The target is a response regulatory domain-containing protein from unclassified Acidobacteriota.

Target sequence: MASAPVVAIFNTNDDVVEMLRIVIEQVGLVAVSGHIDKIRRGEMSLRDFVEEHDPQVIIYDLVPPYDRGWRFLDHLRHAPGMAGRKFIITSTNAQRVREIIGDTAQVYEIVGKPYDINQLAEVVRRAAGGGSDLPDNARRV

Starting minibinder: HLTDAERRARDRRYLRILRPALAHFQASLEAAEAAGSKDEHEIGSLRFKITLATYLIRMFERSLAQ

Computed backbone of the complex, before any changes:
């Protein structure tokens, strides 16, 4: 059986990481985590992280200042090996994040904090289905 | 593949951690609000931690009720 899809949590708050890990695992997915600041400073290799874990979905916490945070995330999204991976941005100010990004189709979803945890779990589960998630009674054509 | 006993022990262990954590997050939010904090990111982050801890506590309580 193929391994469960991997979801990466890019956050700096240990409490949030551990609680989100449980949520992700409850829907049958594998959770790994990375520190955004360590990647920014070159203390953690994004390439090595992606080679090791092969995450299909990245939950990326975008914190103030949002314009600088978005520029960095946008750089990461275009790095080698990142094509096809789905980004779910979390923010305490989703409205401001949407304003800065402009074309929100560049990312899979933007979720404001606080949010309905069931909704987050569903968005993550849908993203991890790789766009090929079919209804129970459907067959591939 | 946890047995029922192992599952209950896990659930109780998580609740022992999560309930004090929730109380701490709630107290932190109250203190920030009482101090008139204008750090909306801090406030939003605390509210998110409260939401997430509350969700997980409810989940483990339902699990123990089974």
């Amino acid at each position: 059986m193929a391994s469960a899809p991997v979801v990466a949590i890019f956050n700096t708050n240990d409490d949030v990481v551990e609680m989100l890990r449980i949520v992700i695992e409850q829907v049958g997915l594998v959770a790994v985590s990375g520190h955004i600041d360590k990647i920014r400073r070159g203390e953690m290799s994004l390439r090595d992280f992606v080679e090791e874990h092969d995450p299909q979905v990245i939950i990326y916490d975008l914190v103030p200042p949002y314009d600088r945070g978005w520029r960095f995330l946008d750089h990461l999204r275009h790095a080698p090996g990142m094509a096809g991976r789905k980004f779910i941005i979390t923010s305490t100010n989703a409205q401001r994040v949407r304003e800065i990004i402009g074309d929100t189709a560049q990312v899979y979803e933007i979720v404001g904090k606080p949010y309905d945890i069931n909704q987050l779990a569903e968005v993550v589960r849908r993203a991890a289905g790789g766009g090929s998630d079919l209804p129970d009674n459907a067959r591939r054509v | 593949h946890l047995t029922d006993a192992e599952r209950r022990a896990r659930d109780r262990r998580y609740l022992r951690i999560l309930r004090p954590a929730l109380a701490h997050f709630q107290a932190s939010l109250e203190a920030a609000e009482a101090a008139g904090s204008k750090d909306e990111h801090e406030i939003g982050s605390l509210r998110f931690k409260i939401t997430l801890a509350t969700y997980l506590i409810r989940m483990f309580e339902r699990s123990l009720a089974q």

Every structure and outcome here comes from prediction, with nothing measured at the bench.

The first mutant is Leu52Val, and computed binding drops sharply. Leu52, on the binder's second helix, rests against the target's Met19, Leu20 and Ile117. Valine keeps Met19 and Ile117 but no longer reaches Leu20, so it probably leaves this hydrophobic pocket underfilled.

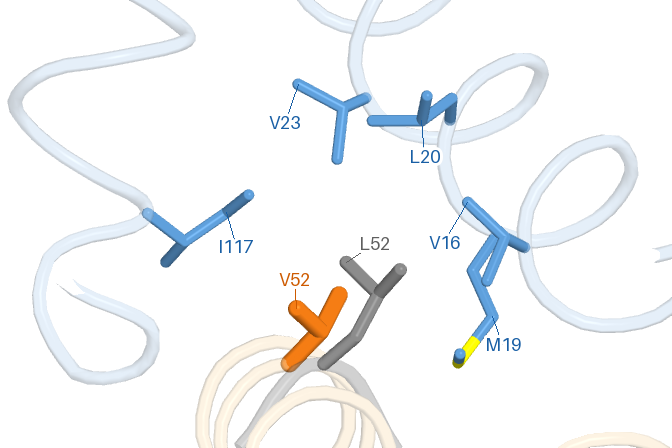
Leu52Val near the target's Met19, Leu20 and Ile117, with the old side chain gray, the new one orange and target residues blue. Dashes in these pictures mark polar contacts in a single prediction; the text goes by what most predictions agree on, which may be fewer bonds.

With Gly36Asp, computed binding goes down. Neither residue makes steady contact with the target from this binder loop, yet the binder's His41 loses its hydrogen bond to target Thr92. The loop may need glycine's flexibility to position the helix that follows.

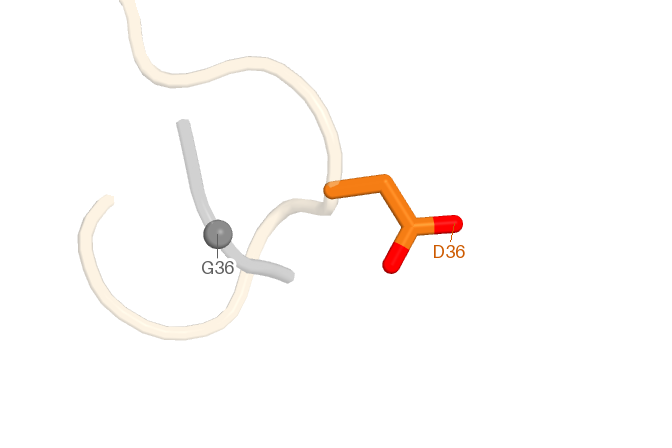
Gly36Asp, with the old binder laid onto the new pose and no target residue close enough to draw.

His41Trp also lowers computed binding. Histidine, early in the second helix, lies against the target's Val63 and Pro64 and hydrogen-bonds to Thr92. Tryptophan keeps the packing but loses the bond, and the binder's Phe48 slips off target Pro114. A smaller polar side chain seems to suit this spot better.

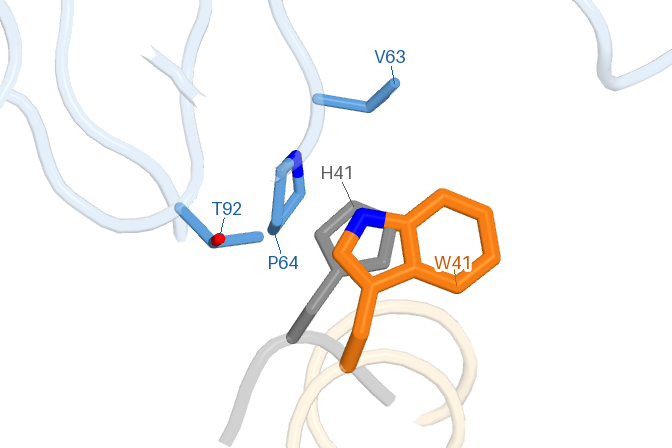
His41Trp with the target's Val63, Pro64 and Thr92.

Leu52Met leaves computed binding about where it was. Methionine touches the same target residues as leucine, Leu20 included, which suggests that a flexible hydrophobic chain of similar size will do. Elsewhere, gains along the binder's first helix come with the loss of its His41 contacts. We keep leucine.

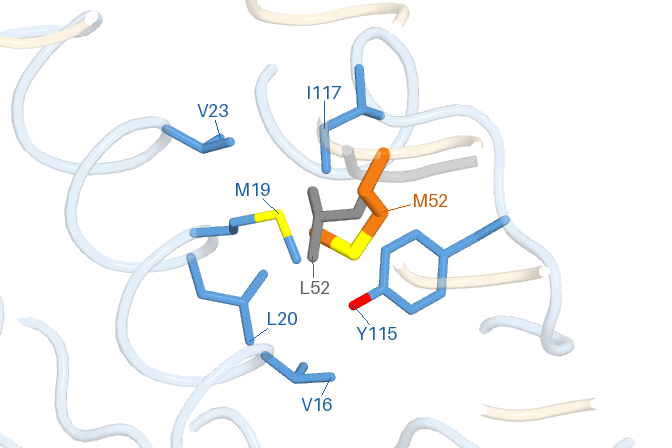
Leu52Met among the target's Met19, Leu20 and Ile117.

For Leu52Trp, computed binding falls steeply. Tryptophan keeps leucine's partners, adds the target's Tyr115 and Leu120, and hydrogen-bonds to the Tyr115 backbone. But the pose shifts, pulling the binder's Leu18 off target Met19 and its His41 off Val63 and Pro64. The ring is probably too bulky to fit without displacing the binder.

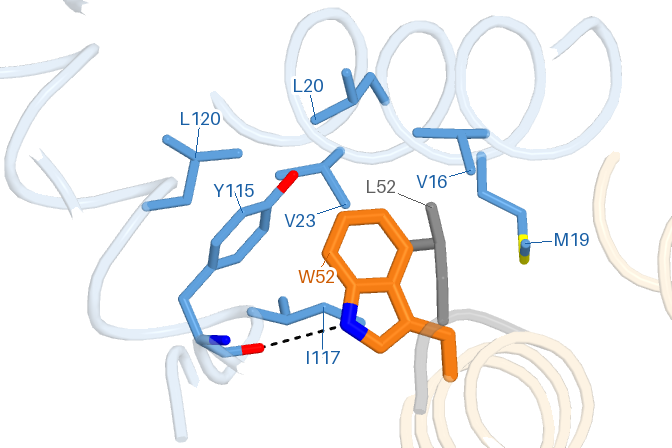
Leu52Trp with the target's Met19, Leu20, Tyr115, Ile117 and Leu120.

Next is Leu56Ala, and computed binding goes up. One turn along from position 52, leucine sits on the target's Met19 and Ile22, whereas alanine only grazes Val23, Ile117 and Asn118. Removing bulk apparently lets the binder settle differently: its Tyr14 gains a hydrogen bond to target Glu25, its Leu18 meets Ile22 and its Leu52 meets Val16, although His41 lets go. This becomes the running best.

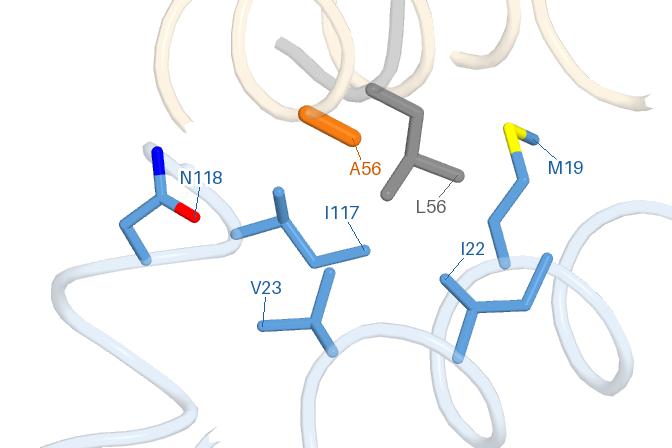
Leu56Ala with the target's Met19, Ile22, Val23, Ile117 and Asn118.

Ser37Asp+Lys49Tyr+Leu52Val takes computed binding down. Binder loop position 37 stays clear of the target either way. On the second helix, tyrosine trades Lys49's salt bridge with target Asp15 for a hydrogen bond to Lys113, while Val52 loses the target's Val16 and Tyr115, and the pose moves. Valine is a suspect, given its earlier result, but we cannot divide the blame.

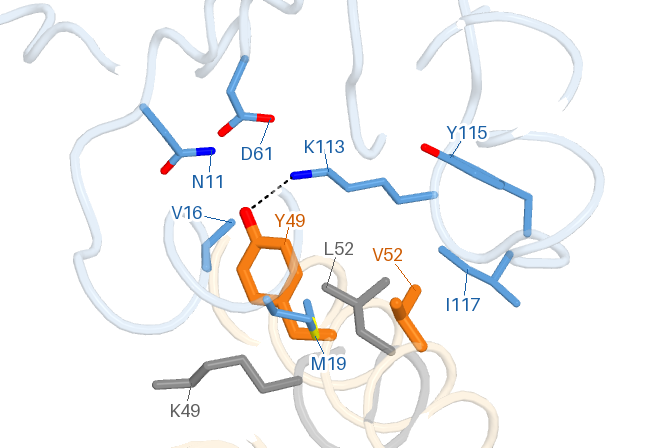
Lys49Tyr and Leu52Val with the target's Val16, Met19, Lys113, Tyr115 and Ile117.

Under Ile17Val+Thr51Gly+Phe60His, computed binding plunges, and no reliable pose emerges. In the running best, Ile17 brushes the target's Glu18 and Ile22, Thr51 brushes Pro114 and Tyr115, and Phe60 lies on Ile22 and Gln26. Glycine may destabilize the second helix, and histidine may cover Ile22 less well, but neither idea is tested alone.

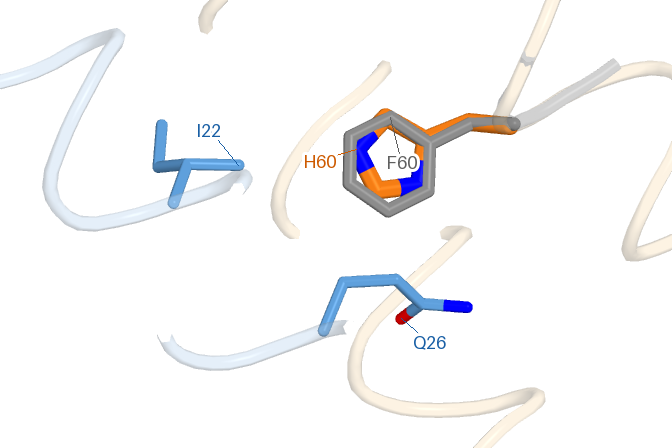
Phe60His near the target's Ile22 and Gln26, with the mutant laid onto the earlier pose.

Phe48His makes little difference to computed binding. Phenylalanine, on the second helix, spans the target's Val16, Lys113, Pro114 and Tyr115, and histidine retains only Lys113 and Tyr115. A smaller, more polar ring appears sufficient against this target loop. Phenylalanine stays for now.

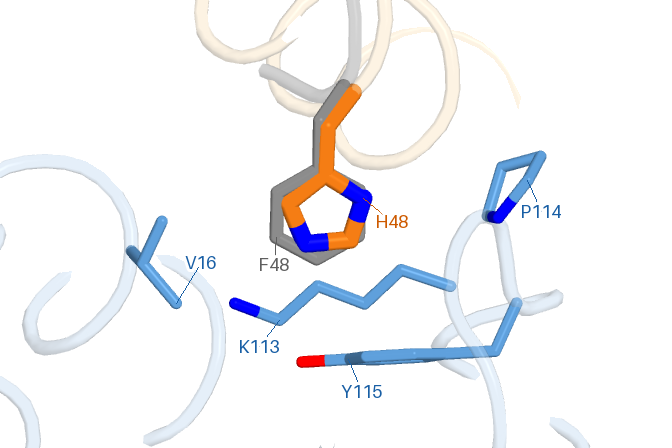
Phe48His with the target's Val16, Lys113, Pro114 and Tyr115.

With His24Arg, computed binding rises. Neither side chain touches the target steadily from this position on the first helix, so the contacts offer no explanation. Arginine might stabilize the helix or attract acidic target residues from a distance. It joins Ala56 in the running best.

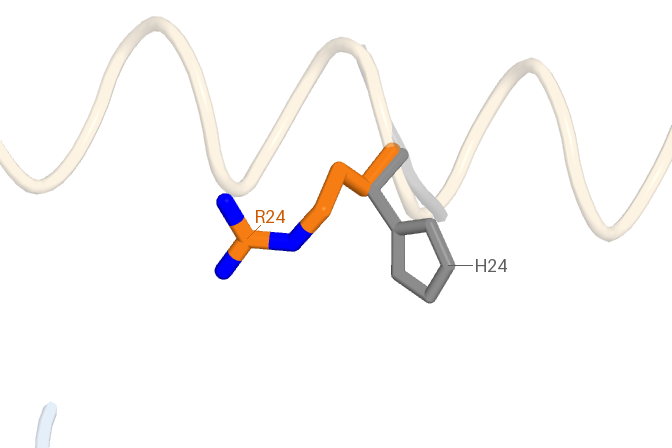
His24Arg, with no target residue near enough to draw.

Now Lys49Tyr comes on its own, and computed binding declines. Tyrosine keeps the target's Val16 and Met19 and hydrogen-bonds to Lys113, but gives up the salt bridge to Asp15. The pose shifts, and the binder's Arg24 takes over that bridge. Meanwhile, binder residues Phe48 and Leu52 both lose target Val16, and Leu52 also loses Tyr115. With these neighbors, tyrosine seems to cost more in packing than it returns.

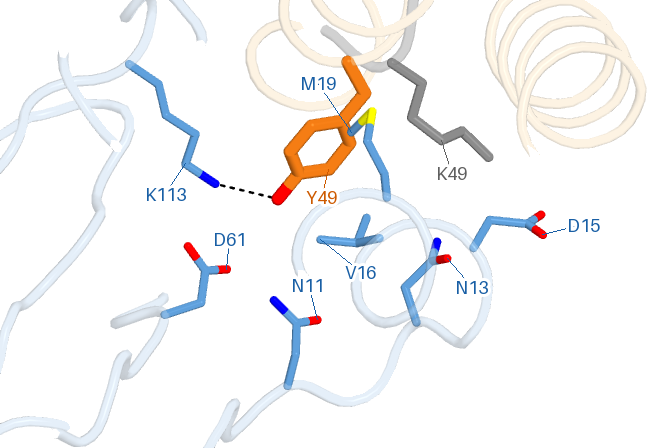
Lys49Tyr with the target's Asp15, Val16, Met19 and Lys113.

Phe48Thr sends computed binding down. Threonine still meets the target's Lys113, Pro114 and Tyr115, but not Val16. The binder moves, recovering its His41 contacts while losing Tyr14's bond to target Glu25 and Leu18's contact with Ile22. Histidine gave up Val16 too, at no clear cost, so what matters here may be a flat ring.

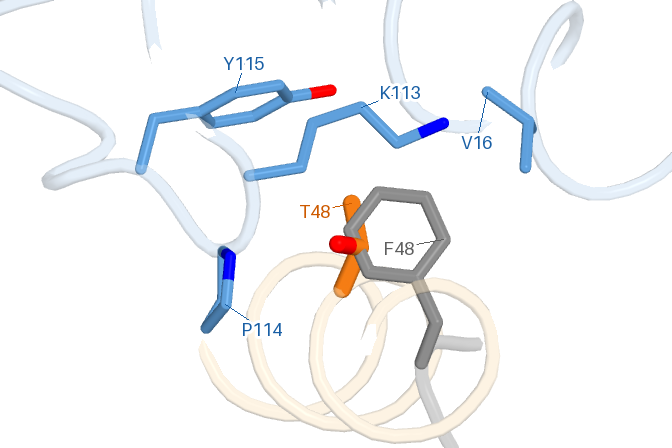
Phe48Thr with the target's Val16, Lys113, Pro114 and Tyr115.

The mutant Ile17Pro+Leu52Phe+Ser63Gly shows a large fall in computed binding and gives no trustworthy pose. Binder residues Ile17 and Ser63 only skim the target, near Ile22 and Gln26 respectively, while Leu52 lies among Val16, Met19, Tyr115 and Ile117. Proline and glycine both tend to disrupt helices, and phenylalanine may crowd the pocket as tryptophan seemed to. Any of them could contribute.

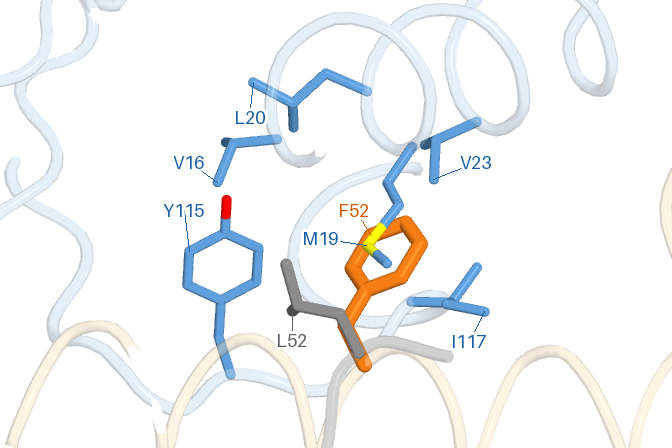
Leu52Phe with the target's Val16, Met19, Tyr115 and Ile117.

For His41Asp+Phe48His+Lys49Tyr, computed binding goes up. His41 had no steady partner in the running best, whereas Asp41 touches the target's Pro64 and hydrogen-bonds to Thr92. His48 lies along target Lys113, Pro114 and Tyr115, and Tyr49 covers Val16 and Met19 while bonding to Lys113. In the shifted pose, the binder's Arg24 pairs with target Asp15, replacing the Lys49 salt bridge.

Separately, His48 was neutral and Tyr49 unfavorable, so the swaps seem to depend on one another. Perhaps the smaller ring at 48 helps accommodate tyrosine next door. The whole set enters the running best.

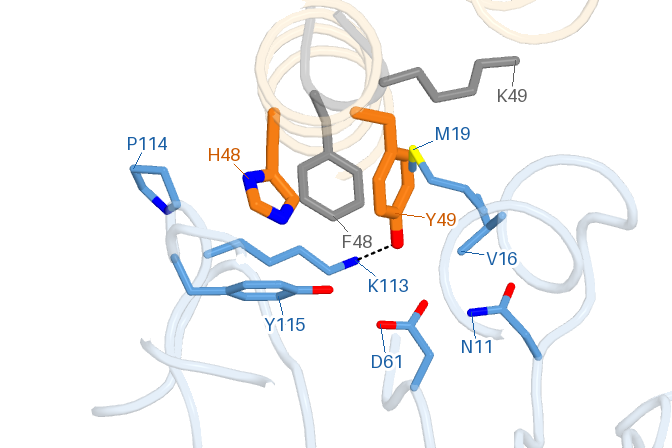
Lys49Tyr and Phe48His with the target's Val16, Met19, Lys113, Pro114 and Tyr115.

Phe25Tyr brings computed binding far down, leaving no dependable pose. From the first helix, Phe25 presses on the target's Asp15, Val16 and Met19. The swap adds only a hydroxyl, which plausibly finds neither room nor a hydrogen-bond partner in this snug site.

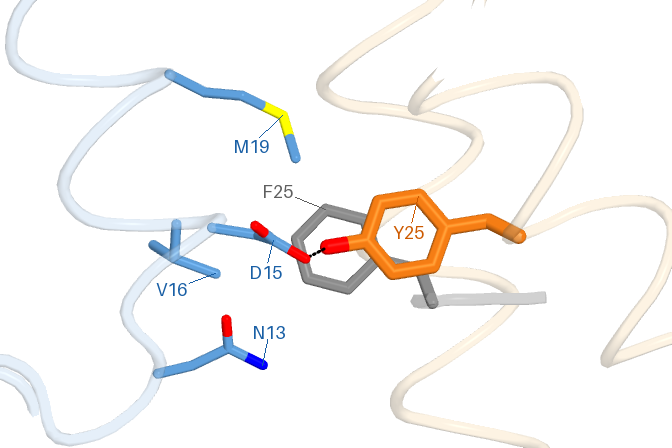
Phe25Tyr with the target's Asp15, Val16 and Met19.

Computed binding goes down with Tyr14Leu. Tyrosine, also on the first helix, lies on the target's Ile22 and Gln26 and hydrogen-bonds to Glu25. Leucine keeps only Ile22, and the binder's Leu52 loses target Asp116. This partly polar edge seems to reward both tyrosine's reach and its hydroxyl.

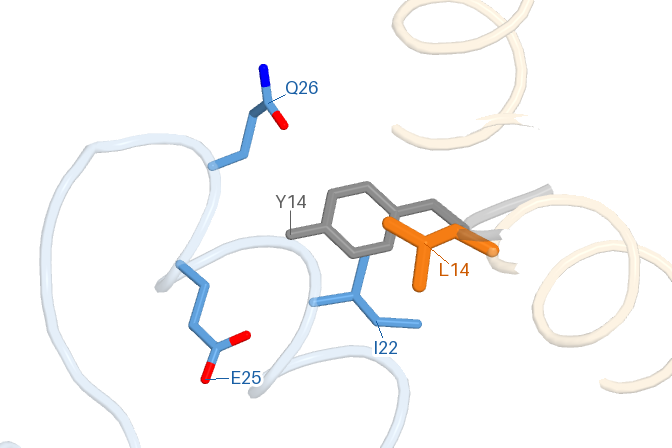
Tyr14Leu with the target's Ile22, Glu25 and Gln26.

Asp41His, a reversion, leaves computed binding essentially unchanged. Histidine keeps the contact with target Pro64 and the bond to Thr92, and adds Val63. Aspartate therefore looks dispensable, which points to His48 and Tyr49 together as the source of the earlier gain. The running best retains Asp41.

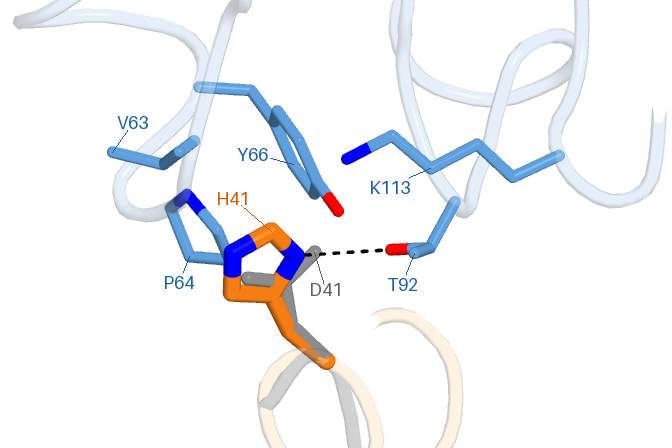
Asp41His with the target's Val63, Pro64 and Thr92.

The best design overall is His24Arg+His41Asp+Phe48His+Lys49Tyr+Leu56Ala, with a confidently modelled interface and computed binding far above that of the start.

Final sequence: HLTDAERRARDRRYLRILRPALARFQASLEAAEAAGSKDEDEIGSLRHYITLATYAIRMFERSLAQ

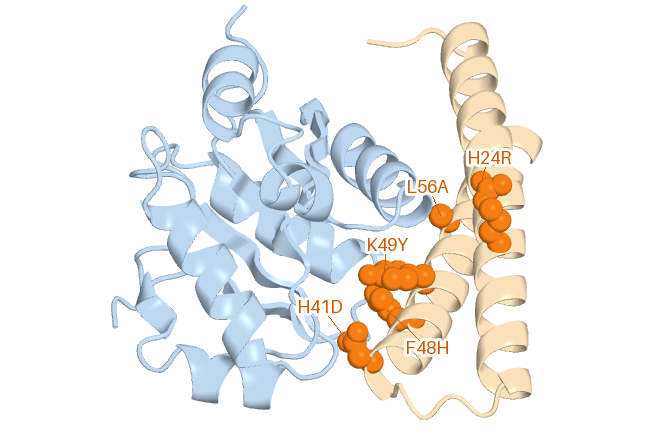
The final complex, with the target pale blue, the binder pale orange and side chains that differ from the start as orange spheres.

So what does this target want? The predictions favor hydrophobic cover over its Val16, Met19, Ile22 and Ile117. On the binder, that means phenylalanine at 25, leucine or methionine at 52, and a small alanine at 56. Ile17, Leu18, Tyr55 and Phe60 complete the modelled surface, though none is tested alone.

Around that core, they favor tyrosine at binder position 14 for target Glu25, and aspartate or histidine at 41 for Thr92. Position 48 prefers a ring against the target's Lys113 to Tyr115 loop. Tyr49, which bonds to Lys113, pays off only alongside His48, in designs where Arg24 supplies the salt bridge to target Asp15.

They disfavor valine or tryptophan at binder position 52, a hydroxyl on Phe25, leucine at 14, tryptophan at 41, threonine at 48 and aspartate in place of Gly36. Putting proline or glycine into the helices also looks risky, although that evidence comes only from combined swaps.